# Tuning a minibinder against a Lipo-like protein from Oscillatoriaceae

An arginine on a β-strand stands out at this site on the Lipo-like protein, with leucine and isoleucine side chains nearby and polar loops around them. Facing it is a helical, 94-residue minibinder. The structures and the effects on binding are all computational predictions, not measurements.

Target sequence: MKTIGSVLAIALSTAALINSTTAIAQSPTTATQFSSVSGTVTYRQRIALPPNALVQVQLQDTSKQDTAAVVIGEQIIPTQGRQVPFPFEINYNSNTINPRNTYTVQARIFVDNKLSFINTNSYPVITNGNPNKVEIVVNQVGSSRQPR

Starting binder: QSPIEKFIEYIEKRGKESILTLFKFYENQGNKEIRKIARKLIKEVESGDYSNVEKYLKELYKLMKSKGYKESVKDLWDYFKDEMGEDFAKILKQ

Structure prediction before any mutation:
């Protein structure tokens, strides 16, 4: 979880900070190069999502085993009546990638602000020979259907 | 009705798949200690022997909180609050 910290534009990436009034102070040589992680989020359960469902996809640095992952990119996808699979694309600054680090993608689906699906498998990306495109399968959590 | 009895009743009425999905997430996404507790919870659910489920849930919650897994803490809290009621979810904080 990212702290809100009053600086909303910085919570997801440095892109908003780069657009601040102080961005002009940087050297003329840009070090920023963007790449993306893309793919789909799907599930195998035969459950239709209501129009207010949201898909959350996070690109995380999961290198440190003793602490929670650091979110380095996020996409929120309002479903608006669409059903699985949901395409996603998360941009990141490739110059901030450490080749010895591990990066993964995590997905959640929320229905009425309630967690309804989450991935159980790990989806490594970017480094250590891993791809930049993944097909994420999420599984149902909680009672999105009638119990009987 | 004890917490264990409420847990068993929930599983019998709703099935194991939902809560196993959440525990399998922790088994694959948590640190070594979190993964170990998640495996214990999975084994209890699969075996139907819930003797330690309350103990392991409290340990999981406390460990995730102490290690800064804020989203995972919220996921666990919200799951039990939404599925079994706030009074049951409060057990995690004990």
């Amino acid at each position: 979880m990212k702290t809100i910290g009053s600086v909303l534009a910085i919570a997801l990436s440095t892109a908003a900070l780069i657009n601040s009034t102080t961005a002009i102070a940087q050297s003329p040589t840009t070090a920023t190069q963007f790449s993306s992680v893309s793919g789909t989020v799907t599930y195998r359960q035969r459950i239709a999502l209501p129009p207010n469902a949201l898909v959350q996809v996070q690109l995380q640095d999961t290198s440190k085993q003793d602490t929670a992952a650091v979110v380095i990119g996020e996409q929120i996808i309002p479903t608006q009546g669409r059903q699985v699979p949901f395409p996603f694309e998360i941009n990141y600054n490739s110059n901030t990638i450490n080749p010895r680090n591990t990066y993964t993608v995590q997905a959640r689906i929320f229905v009425d602000n309630k967690l309804s699906f989450i991935n159980t498998n790990s989806y490594p990306v970017i480094t250590n020979g891993n791809p930049n495109k993944v097909e994420i399968v999420v599984n149902q959590v909680g009672s999105s259907r009638q119990p009987r | 009705q004890s917490p264990i009895e409420k847990f068993i009743e929930y599983i019998e009425k709703r099935g194991k798949e939902s809560i196993l999905t959440l525990f399998k997430f922790y088994e694959n996404q948590g640190n070594k200690e979190i993964r170990k507790i998640a495996r214990k919870l999975i084994k209890e659910v699969e075996s139907g022997d819930y003797s330690n489920v309350e103990k392991y849930l409290k340990e999981l919650y406390k460990l995730m909180k102490s290690k800064g897994y804020k989203e995972s803490v919220k996921d666990l809290w919200d799951y039990f609050k939404d599925e079994m009621g706030e009074d049951f979810a409060k057990i995690l904080k004990q």

The binder lays helix 2 against target Q106, I118, T120 and V141, while helix 5 meets target R108, K114 and L115. Every swap is in the binder. Each mutant is built on and compared with the template, meaning the best design so far.

## R14S

Loop residue R14 hydrogen-bonds to target S143. The predicted effect of R14S on binding is favorable, and it becomes the template. S14 makes no steady target contact, so the old bond looks dispensable, though the contacts don't explain the gain.

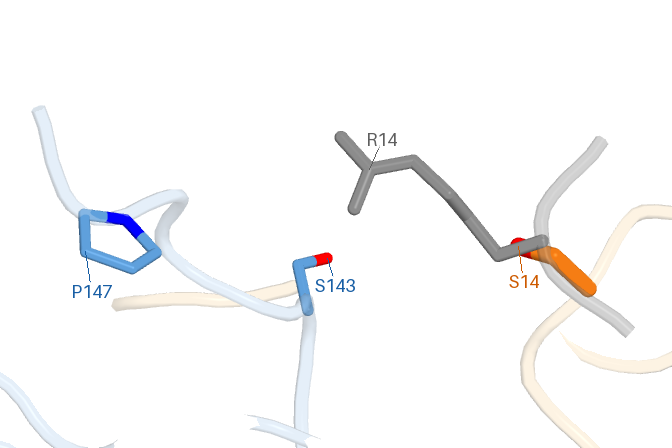
R14S near target S143 and P147, with the old side chain gray, the new one orange and target residues blue. Dashes in these pictures mark polar contacts in a single prediction; the text goes by what most predictions agree on, which may be fewer bonds.

## D75F

D75, on helix 5, forms a salt bridge with target R108 and rests against target L115. After D75F, the predicted affinity is far lower. The binder has no reliable placement, probably because a bulky ring crowds this spot and cannot balance the arginine's charge.

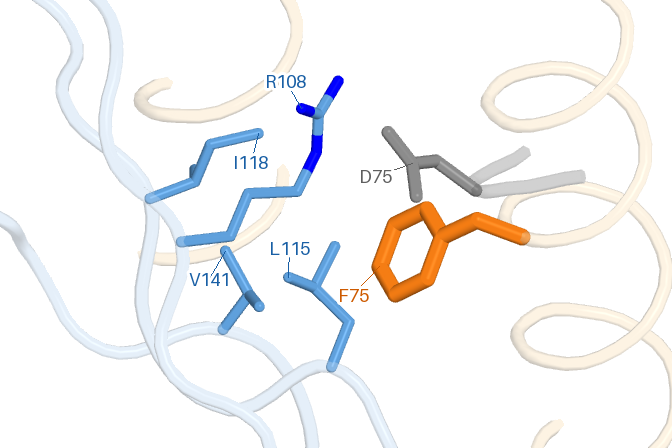
D75F overlaid on the earlier pose, with target R108, L115, I118 and V141.

## Y69N

Loop residue Y69 lies against target T67 and A68 and hydrogen-bonds to the former's backbone. Y69N leaves the computed affinity about as is, and the template stays. N69 only grazes the target, but binder K32 and R35 gain hydrogen bonds to target Q65, which may compensate.

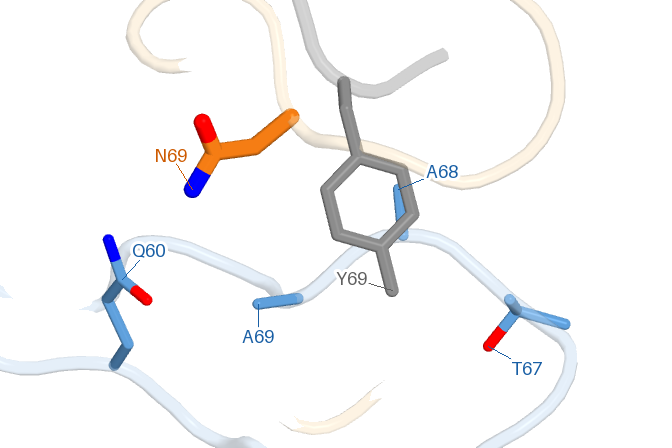
Y69N beside target Q60, T67, A68 and A69.

## T21K/N28Y

On helix 2, T21 sits against target T120, N139 and V141, and N28 hydrogen-bonds to the backbone of target T120. Under T21K/N28Y, the interface is expected to become much weaker. No convincing pose emerges. Both replacements are larger and could push the helix away, but their effects can't be separated.

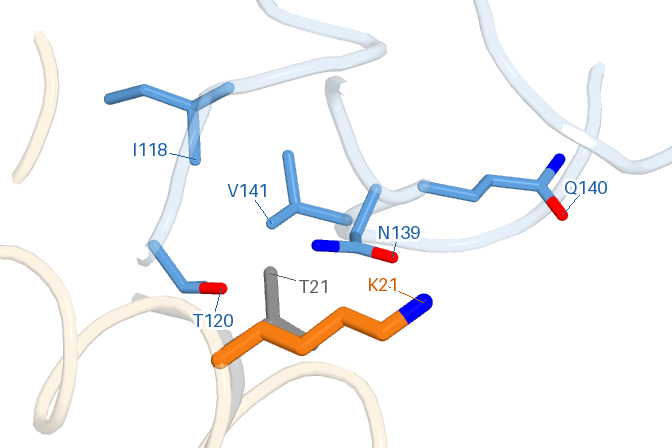
T21K overlaid on the earlier pose, with target I118, T120, N139 and V141.

## G30D

G30, in the loop after helix 2, has no steady target contact. The modelled effect of G30D on binding is strongly detrimental. The docking becomes uncertain, with no lost side-chain contact to blame. Perhaps this turn needs glycine's backbone freedom or small size.

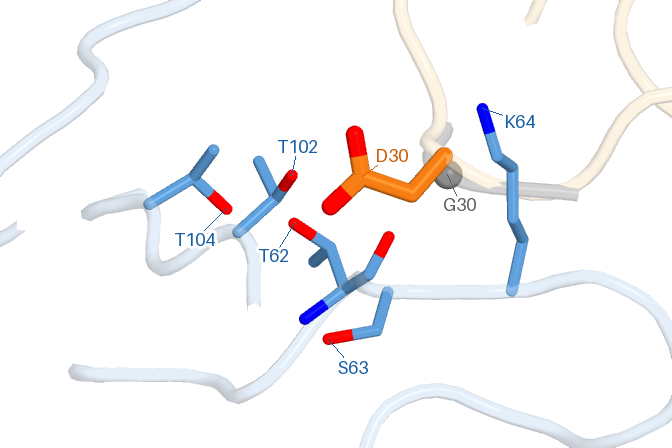
G30D overlaid on the earlier pose, near target T62, S63 and K64.

## I11V/D75E

I11, on helix 1, makes no steady target contact, while D75 meets target R108 and L115. After I11V/D75E, the predicted affinity is higher, and both swaps enter the template.

V11 stays out of the interface, and E75 keeps the salt bridge and packing. Binder Q29 gains a hydrogen bond to target Q106, while binder E71 loses its bridge to target R108 and binder D82 leaves target K114. Glutamate's longer reach and better fit in a helix may help, but neither swap is tested alone.

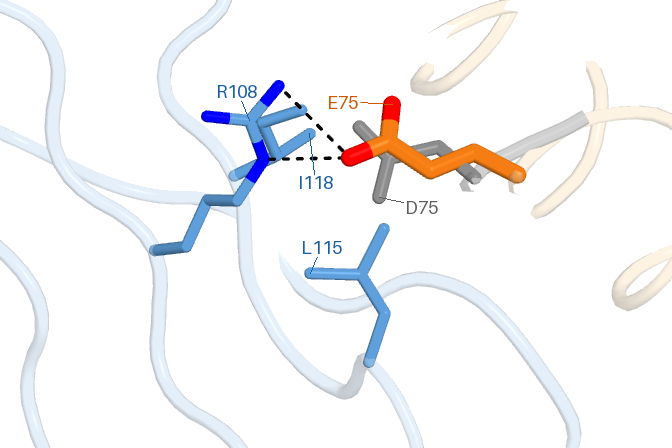
D75E with target R108, L115 and I118.

## E83A

E83, on helix 5, pairs with target K114, lies against target G142 and S143, and hydrogen-bonds to the latter's backbone. E83A leaves the expected affinity about unchanged, so E83 stays. A83 has no steady target contact. Alanine suits a helix, and new salt bridges from binder D82 to target K114 and binder E71 to target R108 may cover the loss.

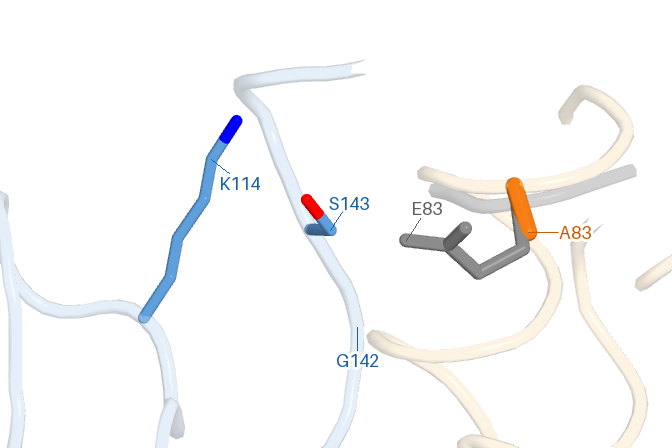
E83A with target K114, G142 and S143.

## K67D/Y69F

Binder K67, on helix 4, brushes target D66, T67 and A68, and binder Y69 packs and hydrogen-bonds against that same loop. Under K67D/Y69F, the modelled interface becomes far weaker. No dependable pose is found. Since Y69N was tolerated, charge repulsion from target D66 is a plausible suspect, though neither swap is isolated.

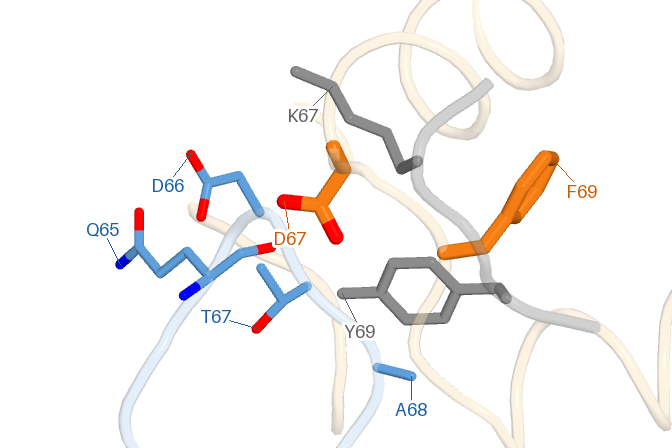
K67D/Y69F beside target Q65, D66, T67 and A68.

## F25M

F25, on helix 2, presses against target Q106 and I118. The predicted effect of F25M on binding is detrimental. M25 keeps target I118 but trades target Q106 for T120. A flexible chain probably fills this space less well than a flat ring.

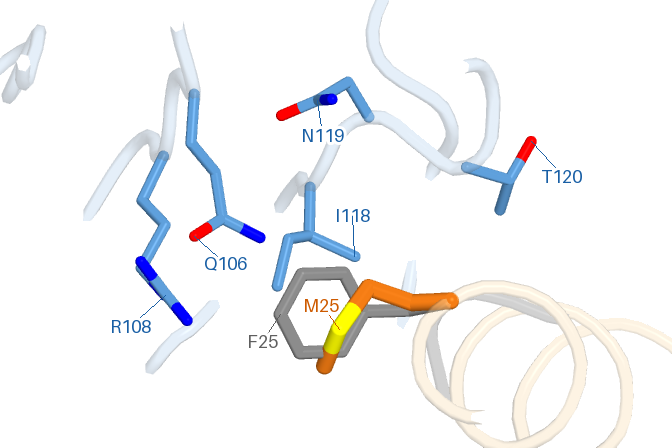
F25M with target Q106, R108, I118 and T120.

## F25H

The template still has F25 against target Q106 and I118. After F25H, the predicted affinity is much higher, and this mutant becomes the template.

H25 keeps both contacts, adds packing against target N119, and hydrogen-bonds to target R108 and the N119 backbone. Histidine likely suits this partly polar patch because it offers a flat ring with nitrogens that can bond to the surrounding groups.

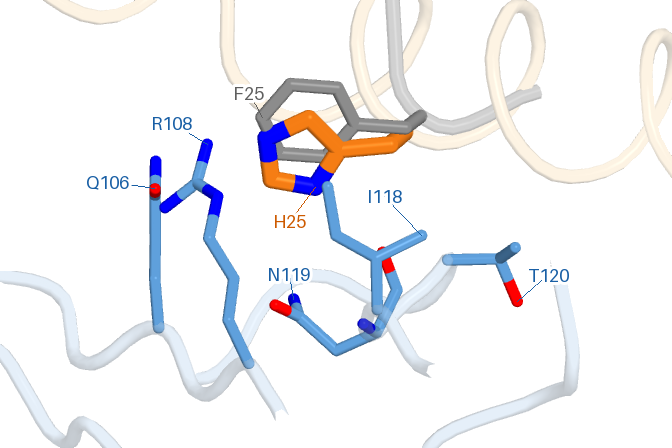
F25H with target Q106, R108, I118 and N119.

## S18D

S18, on helix 2, touches target V141 and hydrogen-bonds to the backbone of target G142. S18D weakens the computed affinity. D18 rests against both residues without that bond, and binder H25 loses its packing on target N119. Serine's small hydroxyl seems a better partner for this backbone than a carboxylate.

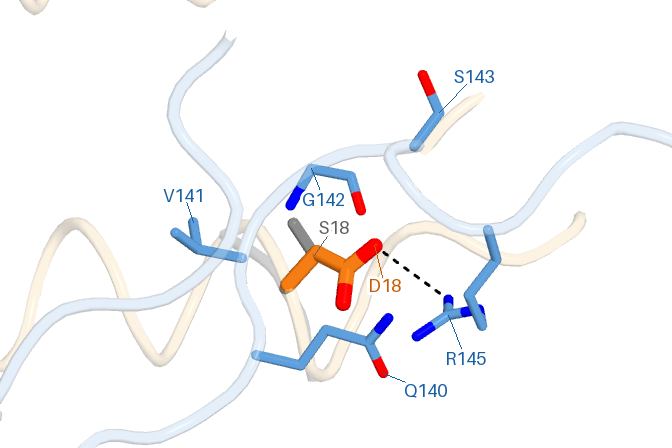
S18D with target Q140, V141, G142 and S143.

## L22K/E75N

L22, on helix 2, lightly touches target L115, I118 and V141, and E75 meets target R108 and L115. Under L22K/E75N, the interface is predicted to become far weaker. The binder finds no settled position. One swap puts charge beside hydrophobic residues and the other removes the arginine's charge partner, so either could be responsible.

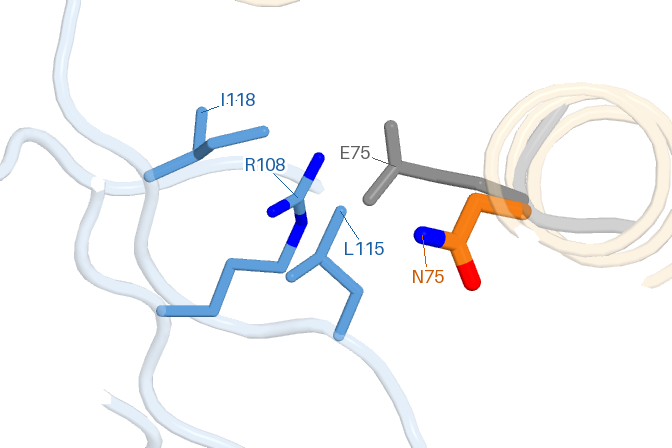
E75N overlaid on the earlier pose, with target R108, L115 and I118.

## E83G

E83 bridges to target K114 and contacts target G142 and S143, hydrogen-bonding to the serine. The modelled effect of E83G on binding is unfavorable. G83 just skims target S143, and binder H25 loses its bond to target R108. Alanine also gave up E83's contacts on an earlier template without a penalty, so glycine's tendency to loosen helices may matter more.

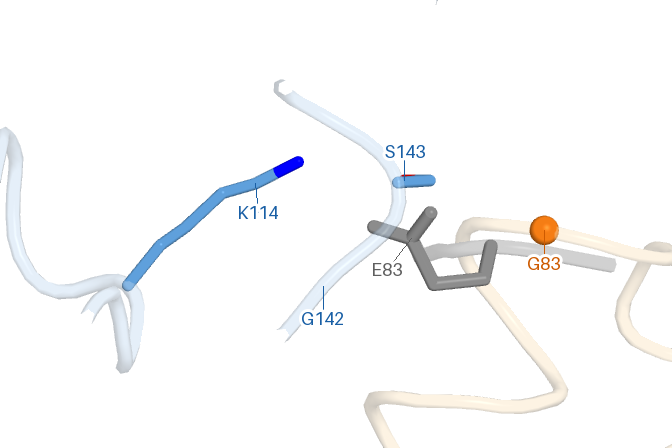
E83G with target K114, G142 and S143.

## Q29S/E75Q

Q29, on helix 2, packs against target Q106 and hydrogen-bonds to it and to the target N121 backbone. E75 pairs with target R108. After Q29S/E75Q, the expected affinity is much lower. No trustworthy pose results. Serine may be too short to reach, and glutamine lacks glutamate's charge, but the blame can't be divided.

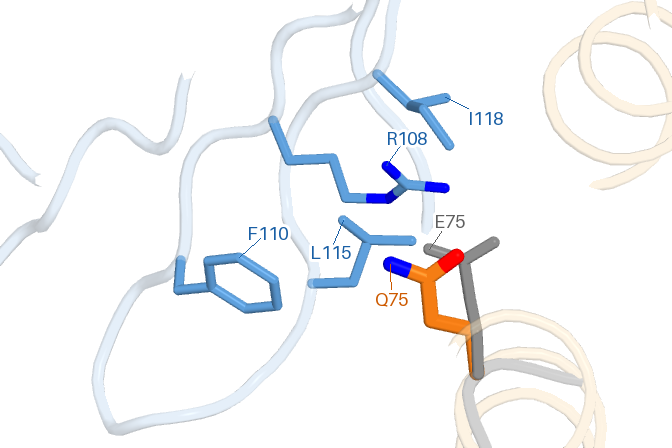
E75Q overlaid on the earlier pose, with target R108, F110, L115 and I118.

## E83D

The template's E83 again spans target K114, G142 and S143. E83D lowers the predicted affinity. D83 keeps the salt bridge and a hydrogen bond to target S143 but loses the packing and backbone bond. Charge alone seems insufficient, and aspartate, like glycine, suits a helix less well than glutamate or alanine.

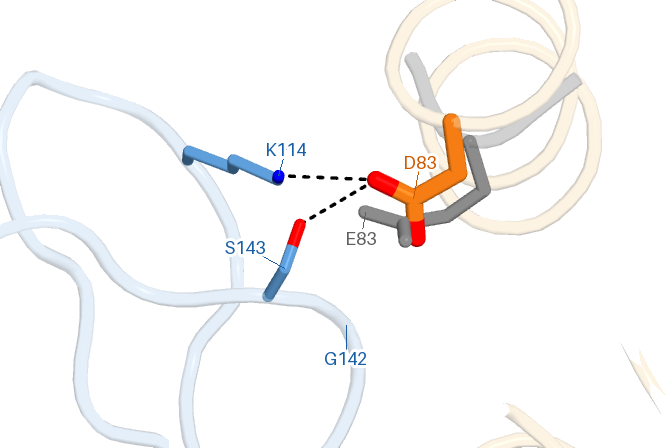
E83D with target K114, G142 and S143.

## L22T

L22 makes only glancing contact with target L115, I118 and V141. Under L22T, the computed interface becomes much weaker. T22 grazes only target V141, and binder H25 loses its packing on target N119. Leucine may shield this hydrophobic patch and position helix 2 in a way that short, polar threonine cannot.

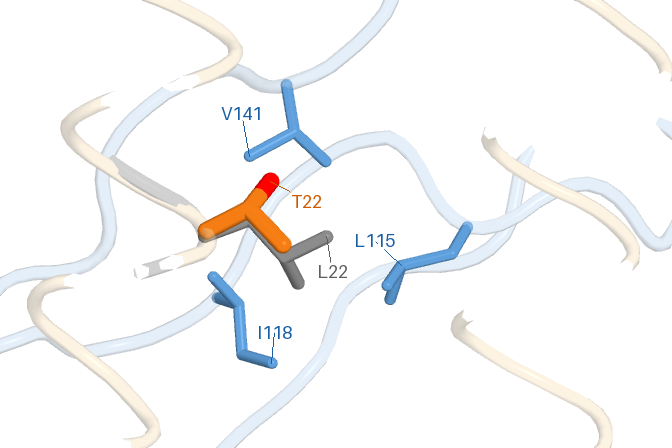
L22T with target L115, I118 and V141.

## N28D/Y79K

N28 hydrogen-bonds to the backbone of target T120, and Y79, on helix 5, brushes target V141 and G142. The predicted effect of N28D/Y79K on binding is severely detrimental. The binder's placement is unresolved. Aspartate loses the amide's hydrogen-bond donor, and lysine brings positive charge near target K114; either might contribute.

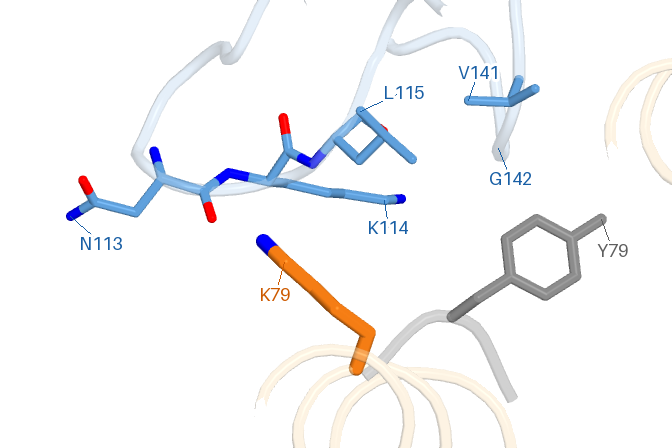
Y79K overlaid on the earlier pose, with target K114, L115, V141 and G142.

## K24L/Y79H

K24, on helix 2, leans on target T120, while Y79 lightly touches target V141 and G142. After K24L/Y79H, the modelled affinity is far lower.

Both new residues keep those contacts, and binder T21 gains contact with target Q140. However, binder H25 loses its bond to target R108 and its packing on target N119, and binder S18 leaves target V141. Helix 2 may have shifted, though which swap would cause that is unclear.

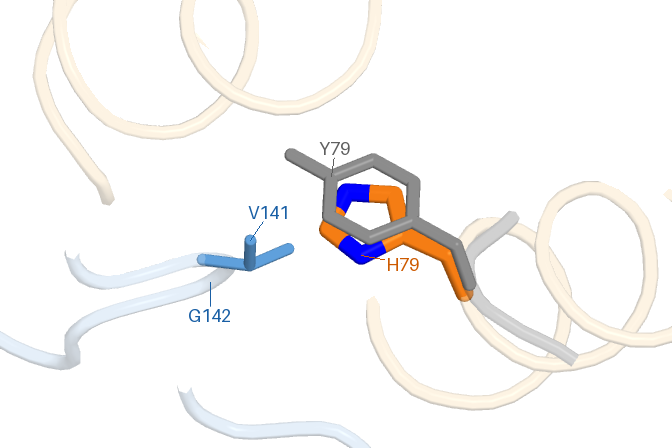
Y79H with target V141 and G142.

## What this target wants from a binder

The best design is the template from the F25H mutant, carrying I11V/R14S/F25H/D75E. It is predicted to bind far better than the start, with a confidently modelled interface.

Final binder: QSPIEKFIEYVEKSGKESILTLFKHYENQGNKEIRKIARKLIKEVESGDYSNVEKYLKELYKLMKSKGYKESVKELWDYFKDEMGEDFAKILKQ

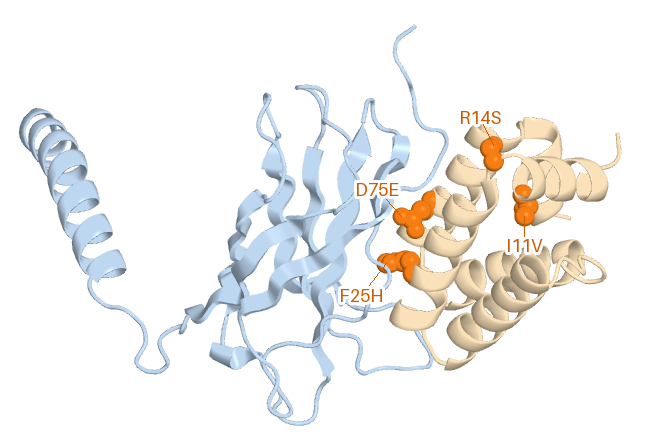
The final complex, with the target pale blue, the binder pale orange and side chains that differ from the start as orange spheres.

The predictions favor a binder anchored on both sides of target R108's chemistry: hydrogen bonding and charge. Position 25 wants a polar ring, histidine, that packs against target Q106 and I118 while bonding to target R108 and N119. Position 75 wants an acid for the salt bridge, with glutamate in the best design.

Along helix 2, they favor a small hydroxyl at 18 and hydrophobic leucine at 22, followed by glycine at 30 in the loop. Binder T21, K24, N28, Q29, K67 and Y79 are sensible to keep, though they were changed only in pairs. Position 83 does best with helix-friendly glutamate or alanine, position 14 prefers serine to arginine, and position 69 tolerates asparagine.

The swaps to avoid, on these predictions, are those that remove the charge at 75, put methionine at 25 or a polar residue at 22, place aspartate at 18, 30 or 83, or introduce glycine at 83. Little direct contact is no guarantee that a position is free to change, as binder L22 and G30 suggest.